Designing a nanobody against a bacterial plasmid stabilization protein

The target is a bacterial plasmid stabilization protein.

Target sequence: MKRNLVPSSNFIRLLKRINKKHPELENTILKILEILSHNPFDSRLKTHKLKAKFEGCYSCVVGYDLRILIKFIDKFDNETKSKSEDILLLTIGKHDEVY

Starting nanobody, numbered sequentially along the chain: EVQLVESGGGVVQPGGSLRLSCAASGFTFGNDPMYWYRQAAGIERELIASIWGEDITLYVKSVKGRFTISRDNSENTMYLQMNSLRAEDTGLYYCAKDPSPSSSSSSYGGTSGLYWGQGTLVTVSS

All structures and binding effects here are predictions rather than measurements, so experiments might show something different.

Q: What happens when the mutation Y35A trims a tyrosine in the binder's CDR1 loop to alanine?

A: The design ranks lower than the start, so Tyr35 stays. The tyrosine only grazes target Leu5, yet without it no reliable binding pose is predicted. Its ring may help support the surrounding binder surface.

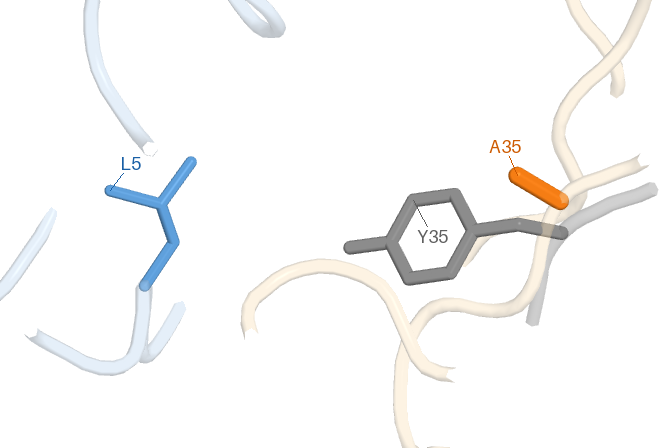
Y35A is shown near target Leu5, with the old side chain in gray, the new one in orange and the target residue in blue. The close-ups each come from a single predicted structure, whose polar contacts are dashed; the text counts only contacts that most of the models share.

Q: How does G53L, which puts leucine in place of a CDR2 glycine, compare with the start?

A: It ranks far lower. Binder Gly53 lies just within reach of target Ile12, and the leucine version cannot be placed on the target with confidence. There may be no room for a side chain, or the loop may need a bend that glycine allows.

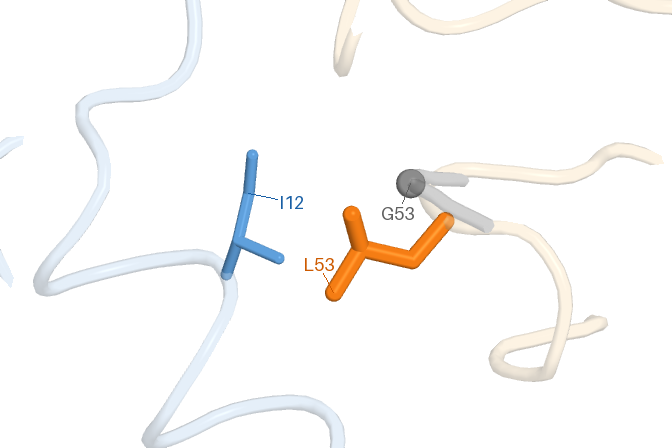
G53L is shown beside target Ile12.

Q: What does S100T do by adding a methyl group in CDR3?

A: This design ranks lower and is set aside. Binder Ser100 brushes target Lys75, whereas with threonine the whole pose becomes uncertain. So faint a contact does not explain the result.

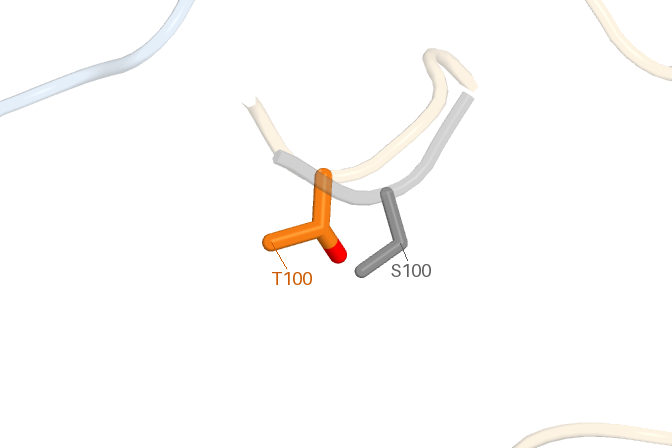
S100T is shown with the variant laid onto the earlier design's pose.

Q: Further along CDR3, how does S106L fare?

A: Leucine ranks lower than serine. Binder Ser106 makes only marginal contact with target Asp77, and the mutant has no dependable pose. A greasy side chain may be a poor neighbour for that acidic residue.

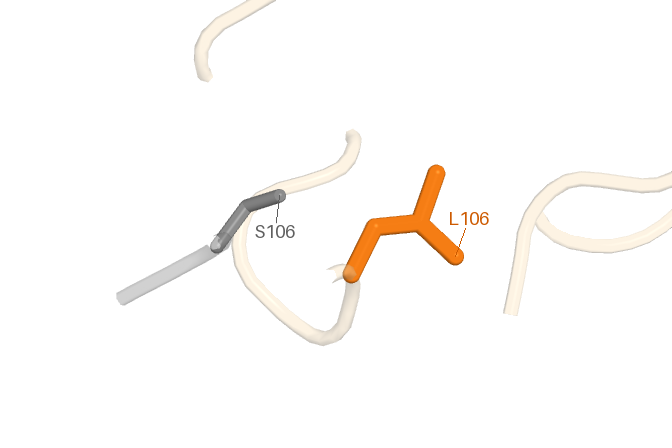
S106L is shown with the variant superimposed on the earlier pose.

Q: What follows from removing a CDR2 side chain with S50G?

A: The design ranks far lower. Binder Ser50 lightly touches target Leu30, and with glycine no convincing complex emerges. The serine may fill a small space or steady the strand it sits on.

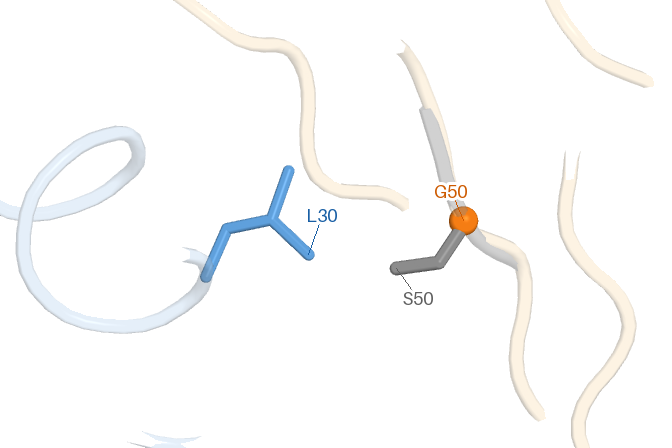
S50G is shown on the earlier design's pose, near target Leu30.

Q: Does it matter if S105K brings a positive charge into CDR3?

A: The ranking is about the same, and the start remains the best design so far. Binder Ser105 skims target Glu79, while the lysine finds no lasting partner. An opposite charge nearby does not guarantee a salt bridge.

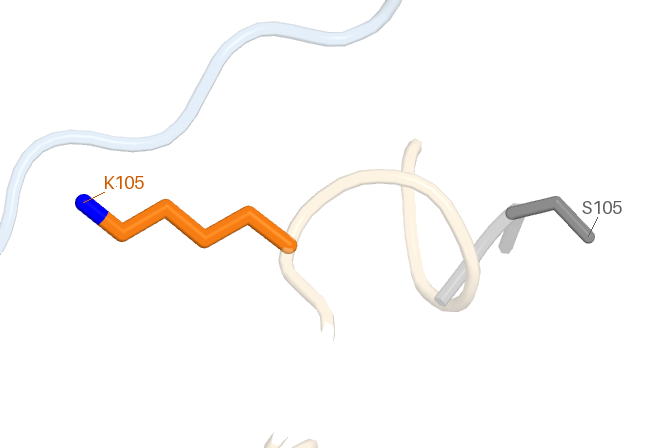
S105K is shown with the old binder laid onto the new pose.

Q: What comes of I56V, which shortens a CDR2 side chain by one carbon?

A: It ranks higher and becomes the best design so far. Binder Ile56 rests against target Ile12, Leu15 and Lys16 on a helix, and valine keeps the contacts with Leu15 and Lys16. Nearby, binder Asn31 now meets target Ile12 and binder Leu58 reaches target Leu15, although binder Trp52 loses touch with Ile12. The smaller hydrophobic group may let its neighbours settle more comfortably against the helix.

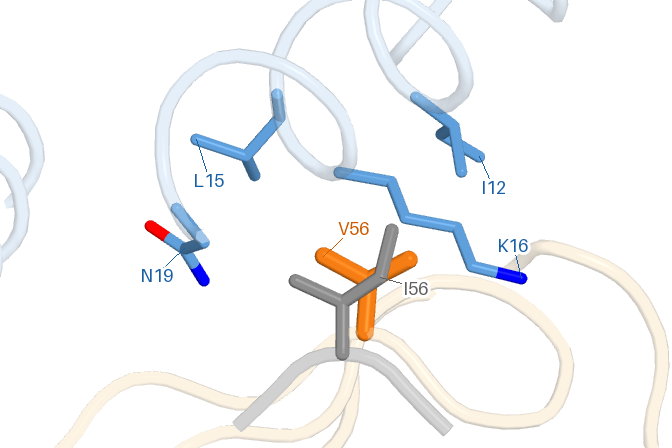
I56V is shown with target Ile12, Leu15, Lys16 and Asn19.

Q: With Val56 carried forward, how does the CDR2 mutation S50V turn out?

A: It ranks far lower. Valine might seem a natural partner for target Leu30, which binder Ser50 only grazes, but the predicted pose is no longer trustworthy. Since glycine also does poorly, the position may need serine's particular size or its hydroxyl group.

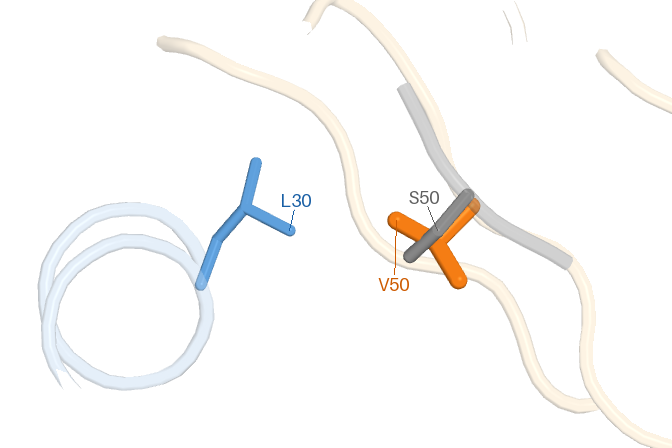
S50V is shown next to target Leu30.

Q: What if V56F puts an aromatic ring into CDR2?

A: The design ranks far lower, so Val56 stays. Phenylalanine keeps valine's contacts with target Leu15 and Lys16 and adds Asn19. However, binder Trp52 parts from target Phe11 and Leu15, and binder Thr57 loses its backbone hydrogen bond to target Asn19. The ring appears to make room for itself at its neighbours' expense.

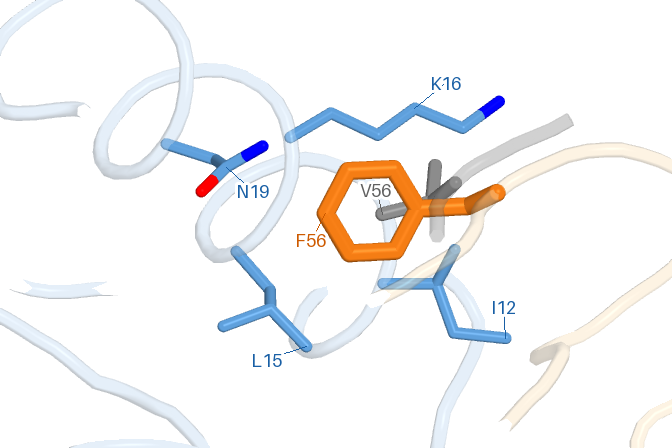
V56F is shown among target Ile12, Leu15, Lys16 and Asn19.

Q: How does the design respond to S105G, which makes CDR3 more flexible?

A: Its rank is essentially unchanged, and the mutation is not kept. In the best design so far, binder Ser105 has no persistent target contact, and glycine only brushes target Asp77. Together with the lysine result, this suggests that the position contributes little.

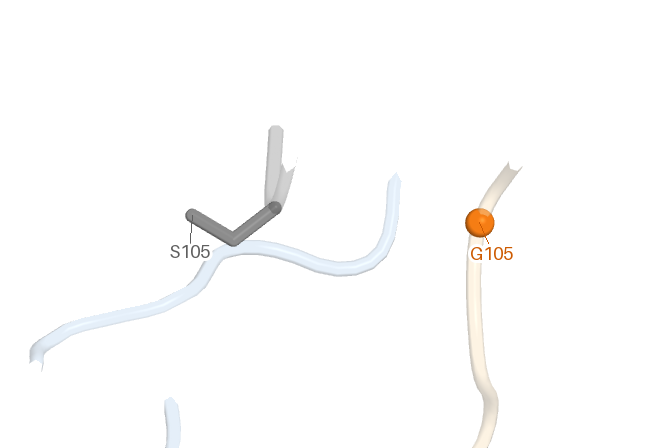
S105G is shown with the old binder superimposed on the new pose.

Q: What is the effect of W52M, exchanging the CDR2 tryptophan for methionine?

A: Methionine ranks far lower. Binder Trp52 nestles among target Pro7, Phe11, Leu15, Leu33 and Leu89, a hydrophobic patch formed by helices and strands. The mutant has no clear binding pose. Methionine is also hydrophobic, but its thin, flexible chain probably cannot fill the space that a broad, rigid ring does.

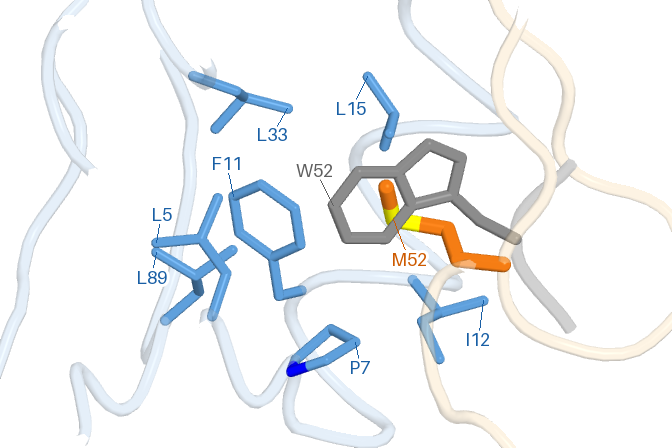
W52M is shown with target Leu5, Pro7, Phe11, Ile12, Leu15, Leu33 and Leu89.

Q: Where does the design stand when S102R places an arginine in CDR3?

A: It ranks about level with the best design so far, which keeps Ser102. Neither side chain holds a steady contact with the target, so the added length and charge seem to go unused.

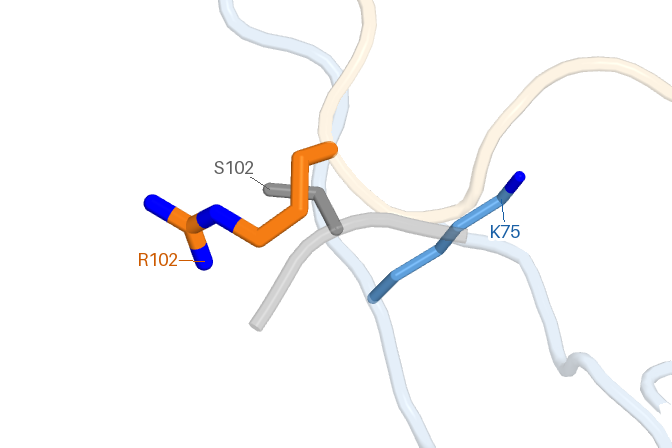
S102R is shown with target Lys75.

Q: What does S50M, with its long, flexible side chain, do in CDR2?

A: The result ranks far lower. Serine's light touch on target Leu30 gives way to a complex that cannot be modelled with confidence. Glycine, valine and methionine all lack serine's hydroxyl, so a small polar group may matter here, though the target contacts do not show why.

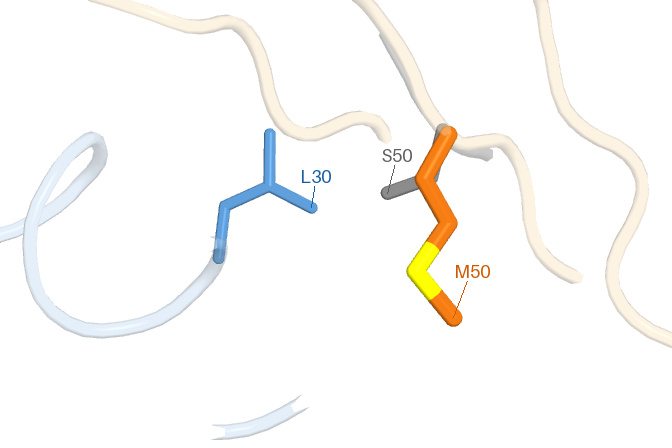
S50M is shown close to target Leu30.

Q: E54D shortens an acidic CDR2 side chain while keeping its charge, so what changes?

A: The design ranks higher, and Asp54 joins Val56 in the best design so far. Binder Glu54 has no stable partner on the target, whereas aspartate lies against target Lys16 and forms a salt bridge with it. Binder Asp55 gives up its own bridge to that lysine, and binder Trp52 regains target Ile12. The bridge thus moves along the loop, perhaps to a position that fits better with the hydrophobic packing beside it.

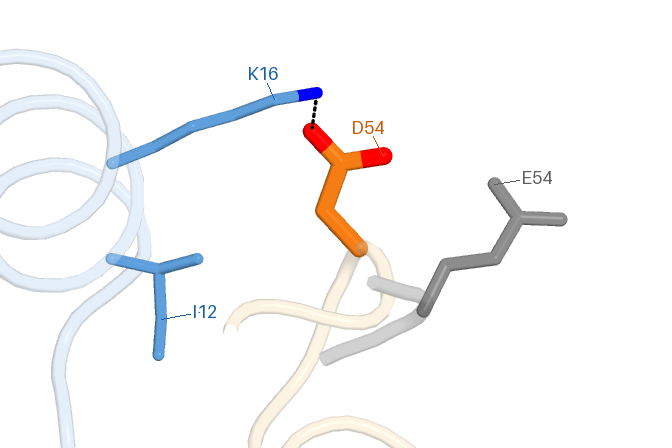
E54D is shown with target Ile12 and Lys16.

Q: On that background, how does leucine compare with valine in the CDR2 mutation V56L?

A: It ranks far lower and is dropped. Both residues touch target Leu15 and Lys16, but with leucine, binder Trp52 loses Leu15. Binder Asp54 also loses its packing and salt bridge with target Lys16, and the bridge returns to binder Asp55. Valine outranks isoleucine, phenylalanine and leucine, which suggests a tight space where extra bulk disturbs the rest of the loop.

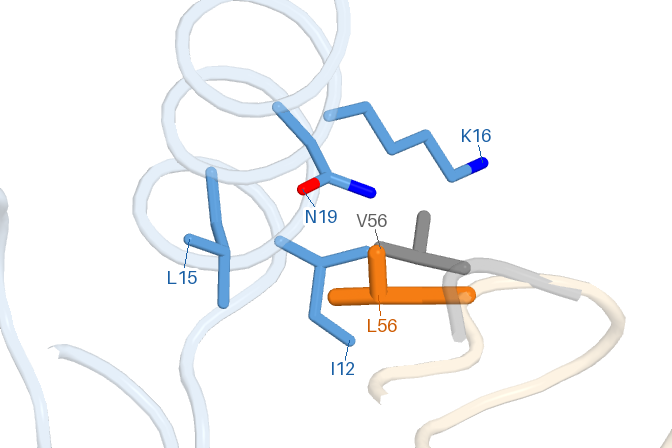
V56L is shown alongside target Ile12, Leu15, Lys16 and Asn19.

Q: What happens when P99A replaces a CDR3 proline with alanine?

A: Alanine ranks higher and is kept. Binder Pro99 leans on Asn4 in a target loop, while Ala99 makes a backbone hydrogen bond to that residue. Proline has no backbone amide hydrogen and restricts the chain's shape, so lifting either limit may be what allows the bond.

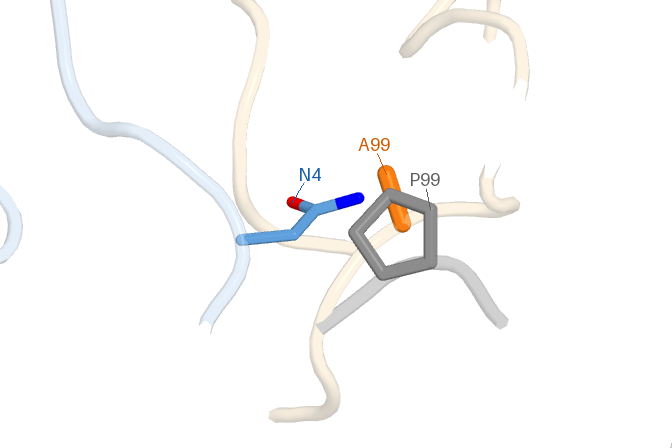
P99A is shown beside target Asn4.

The best design overall combines E54D, I56V and P99A. It ranks far higher than the start, and its interface is predicted with confidence.

Final sequence: EVQLVESGGGVVQPGGSLRLSCAASGFTFGNDPMYWYRQAAGIERELIASIWGDDVTLYVKSVKGRFTISRDNSENTMYLQMNSLRAEDTGLYYCAKDASPSSSSSSYGGTSGLYWGQGTLVTVSS

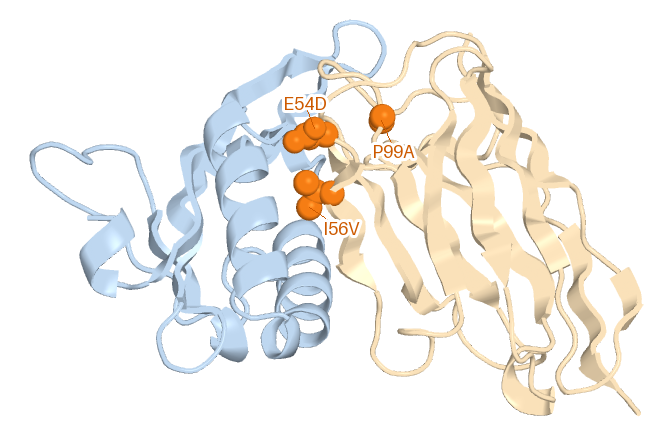
The whole final complex is shown with the target in pale blue, the binder in pale orange and the side chains that differ from the start as orange spheres.

The predictions favor a binder whose CDR2 carries much of the interface. Position 52 calls for a large aromatic side chain, with tryptophan covering target Pro7, Phe11, Ile12, Leu15, Leu33 and Leu89. Beside it, a compact valine at 56 suits target Leu15 and Lys16, and a short acid, aspartate, at 54 pairs with Lys16. In CDR3, alanine is preferred to proline at 99, where the backbone can hydrogen bond to target Asn4.

Other modelled contacts surround this core, though no mutation tests them. Binder Leu47 and Leu58 lie against target Leu30, and binder Asn31 and Pro33 meet target Ile12 and Pro7. Binder Thr57, Tyr59 and Lys61 make backbone hydrogen bonds to target Asn19, Glu26 and Asn27, respectively. Salt bridges join binder Lys64 to target Glu26 and binder Asp98 to target Lys2.

For predicted binding, it is best to avoid anything bulkier than valine at binder position 56 and to leave Trp52 intact. Binder Ser50 and Gly53 are well worth keeping despite their faint contacts, as, to a lesser degree, are Tyr35, Ser100 and Ser106. Adding positive charge at binder position 102 or 105 brings no predicted gain.